Designing an antibody Fv against a DUF2147 domain-containing protein

The target is a DUF2147 domain-containing protein from Hyphomicrobiales: MVWKILSSLIFAGALVTPAFSQTQLMPLAQQAVGVWADENGDSNIKIAPCGQALCGSVVWLKAPTDDAGRPKTDVKNPDKTLRNRPVLGLKIIAGLKFDADNASLKGKVYNADDGKVYDLYLRPAGRTMEVEGCLLQILCDTQTWTRVR

The starting Fv, numbered sequentially along each chain: VH: EVQLQESGPSLVKPSQTLSLTCSVTGDSNTDDSISWIRKFPGNKLEYMGYIASNGETGYHPSLKSRISITRDTSKNQYYLQLNSVTTEDTATYYCARDMLAYWGQGTSVTVSS VL: DIVLTQSPATLSVTPGDSVSLSCRASQSIASQLHWYQQKSHESPRLLIKYVYVLLSGIPSRFSGSGSGTDFTLSINSVETEDFGMYFCQQRYNRLITFGGGTKLEIK

Predicted starting complex, target first:
């Protein structure tokens, strides 16, 4: 019984379509967990479970200090009471859940460089991850992040 | 069941301004982003620009000097203005929403003397 | 500018044939490739987004594949309603572009 099943799975045609489309979408959350370098190598982002979703935090910065040698802080935040919080360790990604309609994990990302919250779509593919950020439903840009660990 | 419908003149003379209207019906949400796209004779599609839900606009670099996209949220209408047209602006003009998922019927515009 | 090159320009087939339409990007656009159909006297209709995600109501005979720079739209067993123009479109960045189109016509 098991041997006959394995022999059928050796035929390339039988494994191409159903396993490919169904299996790749279902484990996106597992594939996204880890530490990722952004496209320019300026930061590393750790993605990990948080409740029923995934979240992301800044775990490394290439330039962790400002021109005065002080730790970089969230100076662009529209909430003045949050502007002194450090960027290193900041939770910037929240609410990542599977979204079949976009073949992605979907959530929100806070960009400390402009103080804005973007719609975030993550599509991991092995050692890389497609990262799409959208503002105002039409201002979308895409990056490729590389797995660090 | 949102519907988009383009309207405006079918014939415009060279050097004049082309003015088109996109009317959105069937949804009470008036704060969506709208894009304008045109299709030339020969089936080439060109993305012209957008107006975002907050009123910000962005235009194709080749059109930036002569295009204006505006809106009237009280009427749920969006407007395309293209100045100084030539025969090369002859095309079918579309408005679209939801990241180009939903398109209007299109309106054919000929630029001819 | 990201240029999308579609081939062939015209594809003549008999209903029941299976076909593949090519779209090639001038640089990697990851999975930011979307497919539209436009029949005569109709507006463009989004078929597939992000390479392979069929929109609601699109028949399962349509499928997409590829990544990076090379993408394919496949139609398994073409039906008479499938004839028309097919366009690929990218929005990897804010300068959205379309391919030149492939005309699918009856042989």
């Amino acid at each position: 019984m098991v041997w006959k099943i394995l022999s059928s799975l050796i035929f390339a045609g039988a494994l191409v379509t159903p396993a490919f489309s169904q299996t790749q979408l279902m484990p996106l959350a597992q594939q996204a967990v880890g530490v990722w370098a952004d496209e320019n190598g300026d930061s590393n982002i750790k993605i990990a479970p948080c409740g029923q979703a995934l979240c992301g935090s800044v775990v490394w910065l290439k330039a962790p200090t400002d021109d005065a040698g002080r730790p970089k802080t969230d100076v662009k935040n529209p909430d003045k009471t949050l502007r002194n919080r450090p960027v290193l360790g900041l939770k910037i990604i929240a609410g990542l859940k599977f979204d079949a309609d976009n073949a992605s994990l979907k959530g929100k990302v806070y960009n400390a460089d402009d103080g804005k919250v973007y719609d975030l779509y993550l599509r991991p593919a092995g050692r890389t991850m497609e990262v799409e950020g959208c503002l105002l439903q039409i201002l979308c840009d895409t990056q490729t992040w590389t797995r660090v660990r | 069941e949102v519907q988009l419908q383009e309207s405006g003149p079918s014939l415009v003379k060279p050097s004049q301004t082309l003015s088109l209207t996109c009317s959105v019906t069937g949804d009470s949400n008036t704060d969506d982003s709208i894009s304008w796209i045109r299709k030339f004779p020969g089936n080439k599609l060109e993305y012209m620009g957008y107006i975002a839900s907050n009123g910000e606009t962005g235009y194709h670099p080749s059109l930036k000097s002569r295009i204006s996209i505006t809106r009237d949220t009280s009427k749920n209408q969006y407007y395309l203005q293209l100045n100084s047209v030539t025969t090369e602006d002859t095309a079918t003009y579309y408005c679209a929403r939801d990241m180009l998922a939903y398109w209007g019927q299109g309106t054919s515009v000929t630029v001819s003397s | 500018d990201i240029v999308l090159t579609q081939s062939p320009a015209t594809l003549s087939v008999t209903p029941g044939d299976s076909v593949s339409l090519s779209c090639r990007a001038s640089q990697s656009i990851a999975s930011q490739l979307h497919w539209y159909q436009q029949k005569s006297h109709e507006s463009p209709r989004l078929l597939i987004k992000y390479v392979y995600v069929l929109l609601s109501g699109i028949p399962s005979r349509f499928s997409g594949s590829g990544s990076g720079t090379d993408f394919t739209l496949s139609i398994n067993s073409v039906e008479t309603e499938d004839f028309g123009m097919y366009f690929c479109q990218q929005r990897y960045n804010r300068l959205i572009t379309f391919g030149g189109g492939t005309k699918l016509e009856i042989k």

Every structure here is predicted and every outcome is calculated from those models, so nothing has been measured.

1. Q: What does light-chain Ser31→Tyr, in CDR-L1, do to the starting design? A: The calculation strongly disfavors it. Serine hydrogen-bonds to target Glu130 through both backbone and side chain. Tyrosine keeps the backbone bond, but its side chain only rests against the glutamate, and the pose shifts. A small hydroxyl seems to fit here better than a ring. The start remains the incumbent.

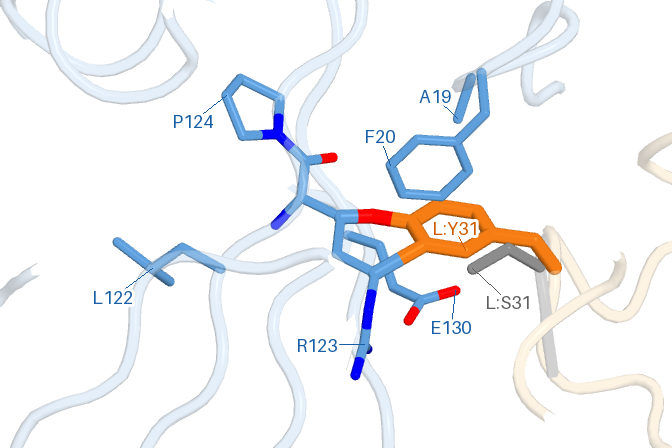
Light-chain Ser31→Tyr near target Arg123 and Glu130, with the old binder overlaid on the new pose (old side chain gray, new orange, target residues blue). Each close-up shows one of several predicted models, with close polar atoms joined by dashes; only those that persist from model to model count as bonds in the text.

2. Q: How does light-chain Ser31→Arg compare? A: It is disfavored. Despite its complementary charge, arginine forms no salt bridge with target Glu130 and keeps only the backbone bond. The pose shifts and light-chain Lys49 gains contact with target Asp101, which apparently cannot make up for serine's side-chain bond.

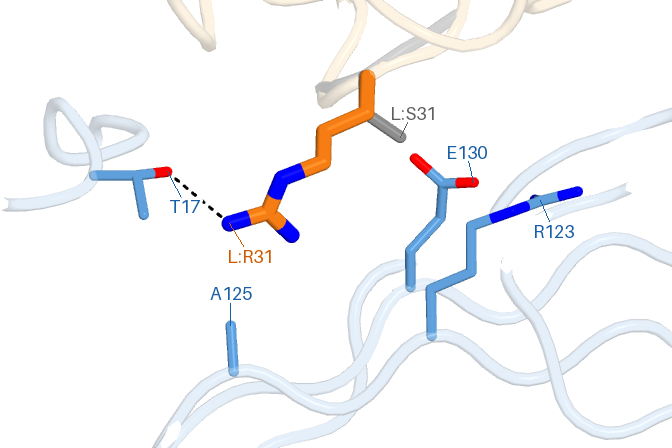
Light-chain Ser31→Arg near target Arg123 and Glu130, with the old binder overlaid.

3. Q: What follows from heavy-chain Ala52→Arg with light-chain Ser31→Asp, Val53→Ile and Asn93→Lys? A: The set is heavily disfavored, and no reliable pose emerges. Aspartate may repel target Glu130, and arginine may crowd target Leu136, where alanine sat. Without a trustworthy structure, these remain guesses.

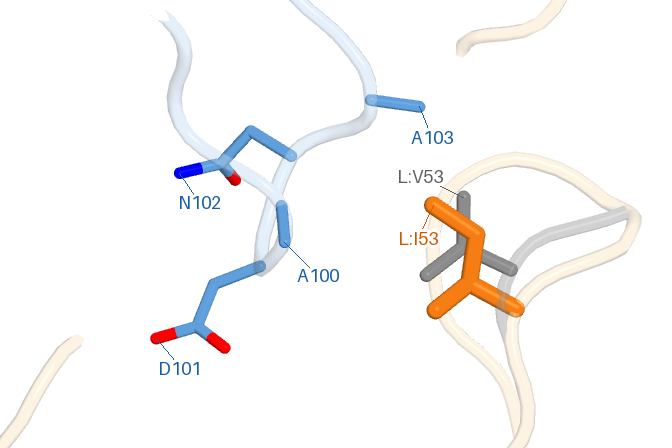
Light-chain Val53→Ile beside target Asp101, Asn102 and Ala103.

4. Q: How do heavy-chain Ala52→Val and light-chain Arg91→Ser fare together? A: The calculation disfavors the pair. Valine extends alanine's CDR-H2 contact from target Leu136 to Ile138 and Leu139, a reasonable hydrophobic match. In CDR-L3, however, serine gives up arginine's salt bridge to target Glu132, and the pose shifts. Either replacement could be responsible.

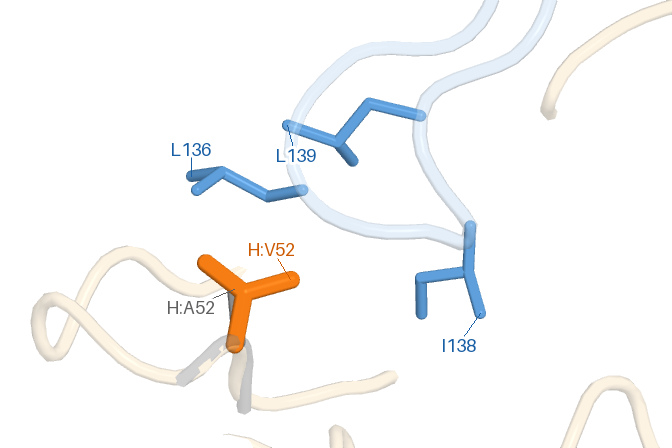
Heavy-chain Ala52→Val by target Leu136, Ile138 and Leu139, with the old binder overlaid.

5. Q: What about heavy-chain Asp32→Ala with light-chain Leu95→Gln? A: This design is favored and becomes the incumbent. Neither position, in CDR-H1 and CDR-L3 respectively, holds a steady contact before or after, so the effect is presumably indirect. As the pose shifts, light-chain Arg94 gains hydrogen bonds to target Tyr118 and the Cys140 backbone. Light-chain Gln32 loses its bonds to target Glu132 and Thr142, and light-chain Tyr92 loses a bond to Thr142.

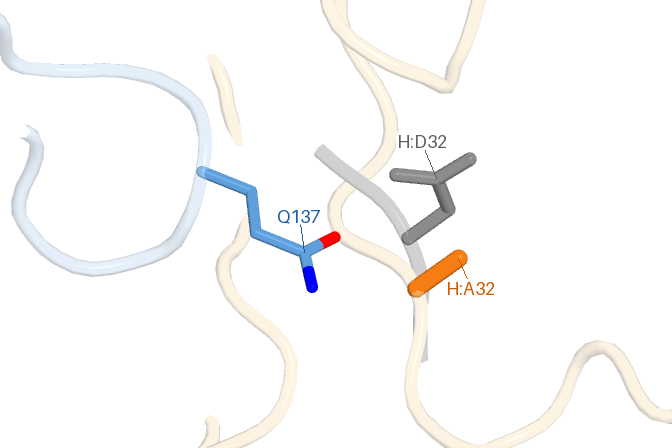
Heavy-chain Asp32→Ala near target Gln137.

6. Q: What happens with light-chain Arg91→Asn and Tyr92→Trp? A: They are strongly disfavored. Asparagine trades arginine's packing on target Cys140 for a hydrogen bond to Glu132. Tryptophan still touches target Thr142 but loses the backbone pairing with it, and light-chain Gln32 leaves Glu132. The larger ring may disturb CDR-L3, though its effect is not isolated.

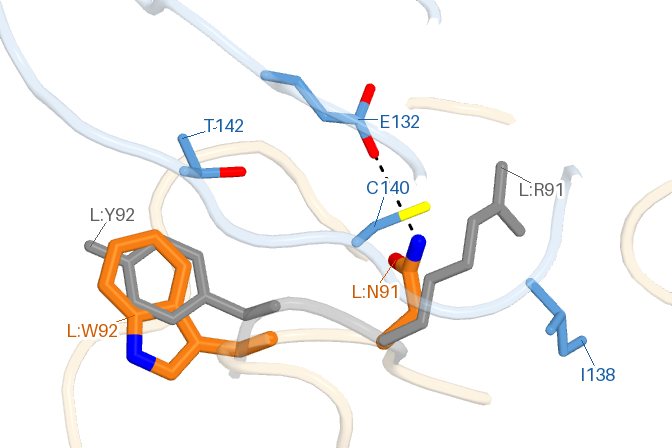
Light-chain Tyr92→Trp and Arg91→Asn among target Glu132, Ile138, Cys140 and Thr142.

7. Q: And light-chain Arg91→Ile alone? A: The calculation disfavors it. Isoleucine packs against target Cys140 as arginine does, but heavy-chain Met99 in CDR-H3 loses contact with target Cys134. A branched, nonpolar side chain may sit poorly so near the acidic target Glu132.

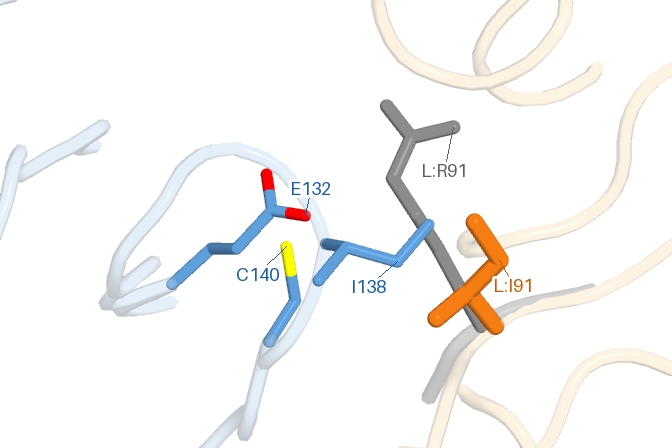
Light-chain Arg91→Ile near target Glu132, Ile138 and Cys140.

8. Q: Where does light-chain Ala30→Tyr, in CDR-L1, leave the design? A: It is disfavored relative to the incumbent. Tyrosine lies against target Glu130 just as alanine does and finds no new partner in this setting. The contacts give no clear reason for the decline.

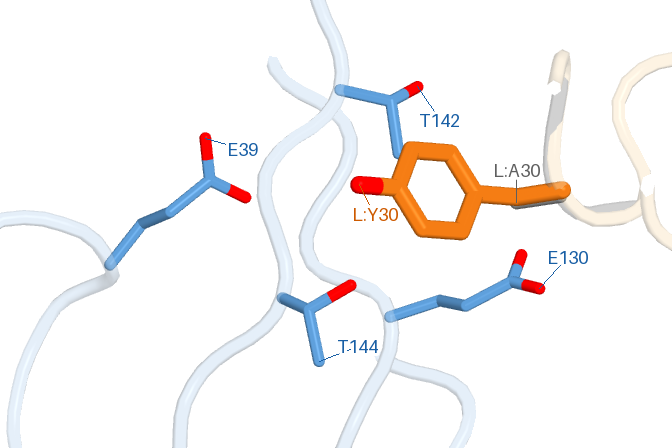
Light-chain Ala30→Tyr near target Glu39, Glu130, Thr142 and Thr144.

9. Q: What of light-chain Ala30→Ile? A: This too is disfavored. Isoleucine keeps the contact with target Glu130, and light-chain Tyr50 even gains a hydrogen bond to target Arg123. Again, the contacts leave the result unexplained.

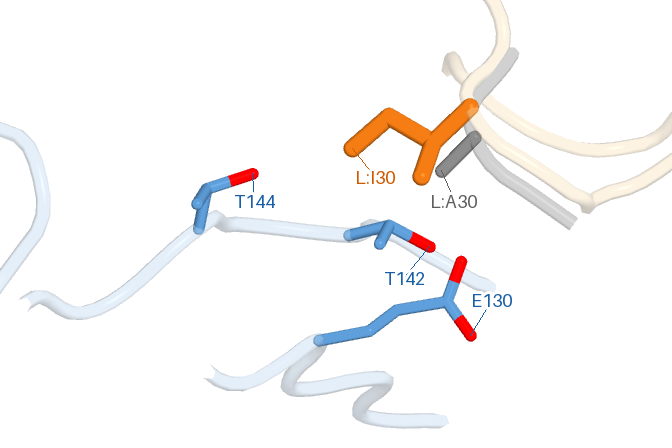
Light-chain Ala30→Ile near target Glu130, Thr142 and Thr144.

10. Q: How does light-chain Ala30→Ile fare with Gln32→Asn, Tyr92→Phe and Arg94→Leu on the same chain? A: The calculation disfavors them by a wide margin. Isoleucine adds contact with target Thr142, but the shorter asparagine bonds to Thr142 instead of Glu130, and phenylalanine loses the backbone pairing with Thr142. Leucine keeps target Leu139 and Cys140 while giving up the salt bridge to Asp141 and the bond to Tyr118. Light-chain Ser31 also loses its backbone bond to Glu130. These polar losses plausibly add up.

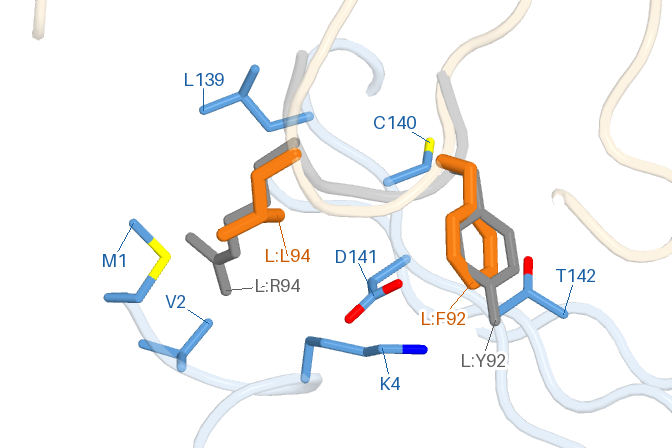
Light-chain Arg94→Leu and Tyr92→Phe along target Leu139 to Thr142, with the old binder overlaid.

11. Q: What comes of heavy-chain Tyr50→Leu and Asn54→Phe with light-chain Ala30→Met and Arg91→Thr? A: The combination is sharply disfavored. In a shifted pose, leucine exchanges target Ile138 for Leu136, while phenylalanine loses asparagine's contact with Leu136. Methionine moves from target Glu130 to Thr142, and threonine only grazes Cys140. Heavy-chain Met99 also leaves target Cys134 and Gln137, suggesting a poorer fit across both chains.

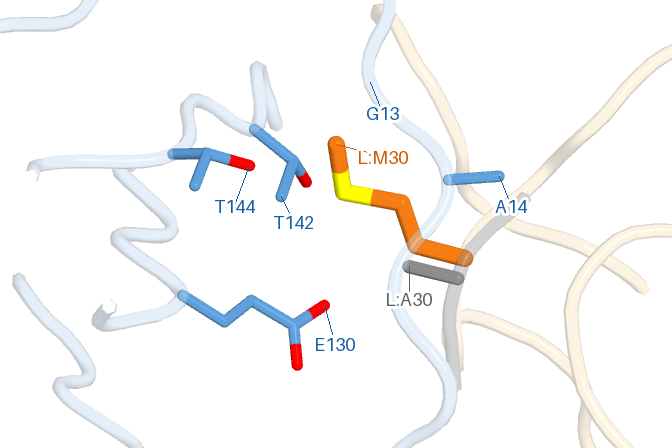
Light-chain Ala30→Met near target Glu130, Thr142 and Thr144, with the old binder overlaid.

12. Q: What about heavy-chain Asn29→Ile with light-chain Ala30→Tyr, Tyr92→Lys and Arg94→Phe? A: The calculation favors this design, and all these replacements pass into the incumbent. Tyrosine now hydrogen-bonds to target Glu39 and spreads over Glu130, Thr142, Gln143 and Thr144. Phenylalanine gives up the salt bridge but covers target Tyr118, Leu139, Cys140 and Asp141, keeping the backbone bond to Cys140. Lysine loses the backbone pairing with target Thr142, while light-chain Asn93 gains a bond to Asp141. Isoleucine makes no steady contact. Since Ala30→Tyr was disfavored alone, its wider reach probably depends on the accompanying changes.

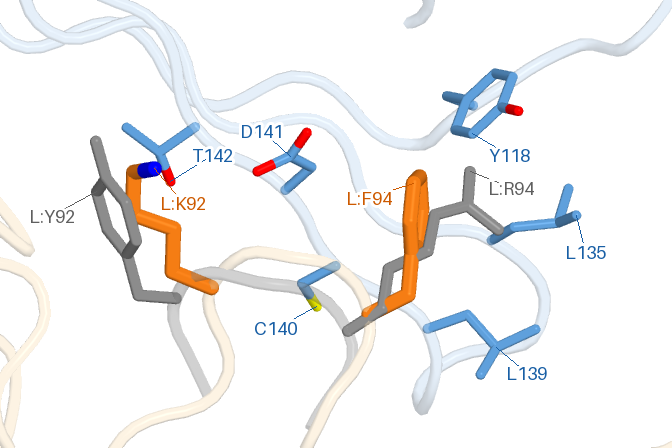
Light-chain Arg94→Phe and Tyr92→Lys near target Tyr118 and Leu139 to Thr142.

13. Q: What does heavy-chain Ser53→Tyr do in CDR-H2? A: It is favored and joins the incumbent. Serine hardly reaches target Leu136, whereas tyrosine packs against both Leu136 and Gln137. Heavy-chain Ser33 gains packing and a backbone bond with Gln137, and heavy-chain Glu56 meets Leu136. The ring appears to fill unused space beside this target loop.

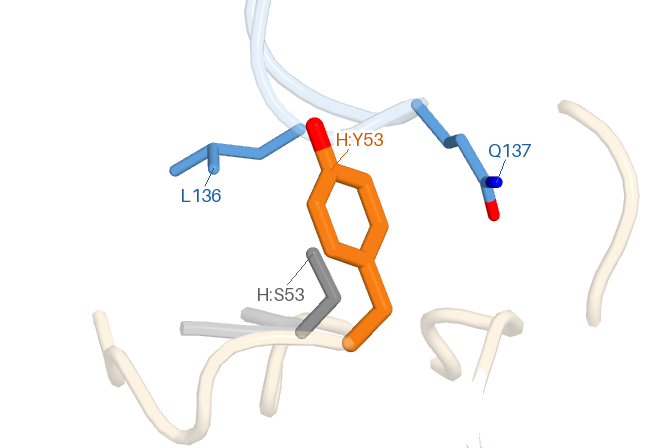
Heavy-chain Ser53→Tyr beside target Leu136 and Gln137.

14. Q: How does light-chain Arg91→Asn fare on its own? A: The calculation is indifferent, so the incumbent keeps arginine. In the incumbent, arginine again forms a salt bridge with target Glu132 and packs on Cys140, while asparagine only brushes them. Light-chain Gln32 switches its hydrogen bond from target Glu130 to Glu132, perhaps compensating. The salt bridge seems dispensable in this setting.

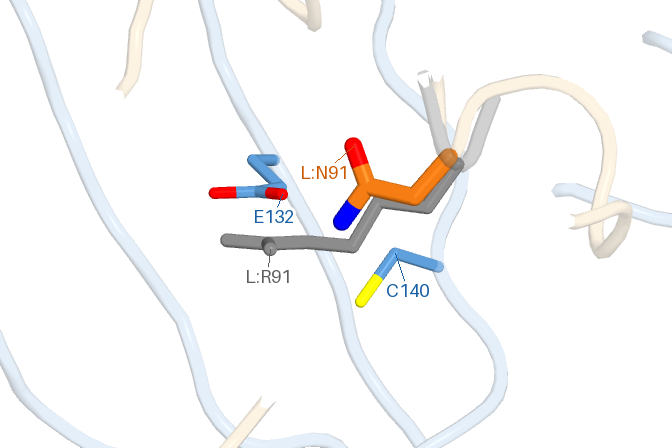
Light-chain Arg91→Asn near target Glu132 and Cys140, with the old binder overlaid.

15. Q: What results from heavy-chain Ser35→Trp with light-chain Ser31→Val, Gln32→Arg and Lys92→His? A: The design is strongly disfavored. Tryptophan gains packing on target Ile138, arginine forms a salt bridge with Glu130, and histidine bonds to Thr142. Yet valine loses serine's bonds to Glu130, light-chain Tyr30 loses target Glu39, and heavy-chain packing on target Gln137 thins. The loss of serine fits the earlier results at that position, but cannot be singled out.

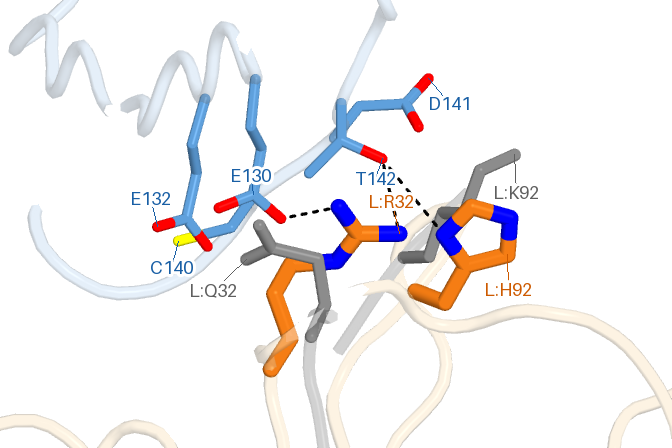
Light-chain Gln32→Arg and Lys92→His near target Glu130, Glu132 and Thr142.

16. Q: What do heavy-chain Tyr53→Ser and Met99→Asn do alongside light-chain Tyr30→Gly and Phe94→Leu? A: The calculation heavily disfavors them. Serine and asparagine withdraw from the target's Cys134 to Cys140 stretch, and glycine abandons tyrosine's patch around Glu39 and Thr144. Leucine loses target Asp141 and the backbone bond to Cys140. The pose shifts, and the broad loss of packing is the likely cause.

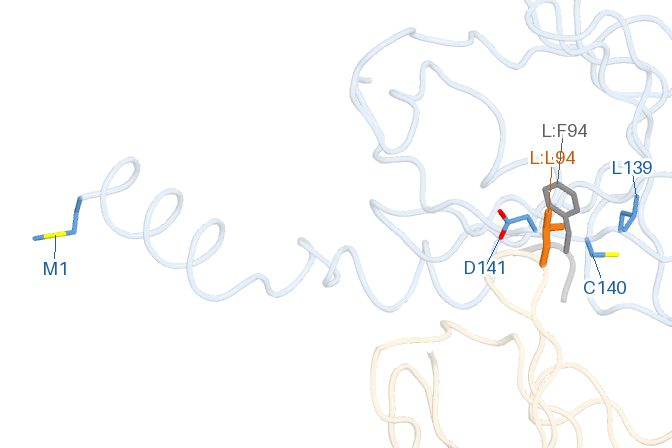
Light-chain Phe94→Leu near target Leu139, Cys140 and Asp141.

The best overall is design 13, strongly favored over the start and modelled with a confident interface. It carries heavy-chain Ile29, Ala32 and Tyr53, and light-chain Tyr30, Lys92, Phe94 and Gln95.

Its sequence is: VH: EVQLQESGPSLVKPSQTLSLTCSVTGDSITDASISWIRKFPGNKLEYMGYIAYNGETGYHPSLKSRISITRDTSKNQYYLQLNSVTTEDTATYYCARDMLAYWGQGTSVTVSS VL: DIVLTQSPATLSVTPGDSVSLSCRASQSIYSQLHWYQQKSHESPRLLIKYVYVLLSGIPSRFSGSGSGTDFTLSINSVETEDFGMYFCQQRKNFQITFGGGTKLEIK

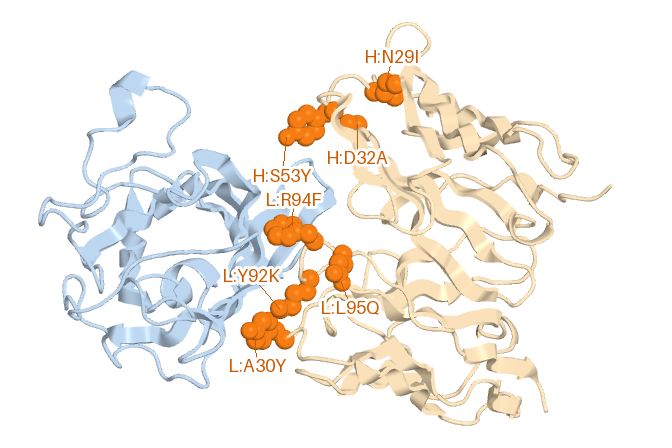
The final complex, with the target pale blue, the binder pale orange and side chains that differ from the start as orange spheres.

The predictions favor hydrophobic and aromatic cover over target Cys134 to Cys140. Heavy-chain Tyr50, Ala52, Tyr53 and Met99 supply it, with heavy-chain Ser33 adding hydrogen bonds, and Tyr53 has the clearest individual support. Light-chain Phe94 continues that cover and pairs with the target backbone. Light-chain Tyr30 reaches target Glu39 and Thr142 to Thr144, but is favored only as part of a combination.

Around target Glu130 and Glu132, the predictions favor well-placed polar groups: a small hydroxyl at light-chain 31, with light-chain Gln32 and Tyr50 as further hydrogen-bond partners. Light-chain 91 accepts arginine or, in the final setting, asparagine. The calculation argues against bulky replacements for light-chain Ser31, isoleucine at light-chain 91, enlarging light-chain Ala30 in isolation, and shrinking the large packing residues together. An added positive charge beside the target's glutamates is not enough to improve predicted binding.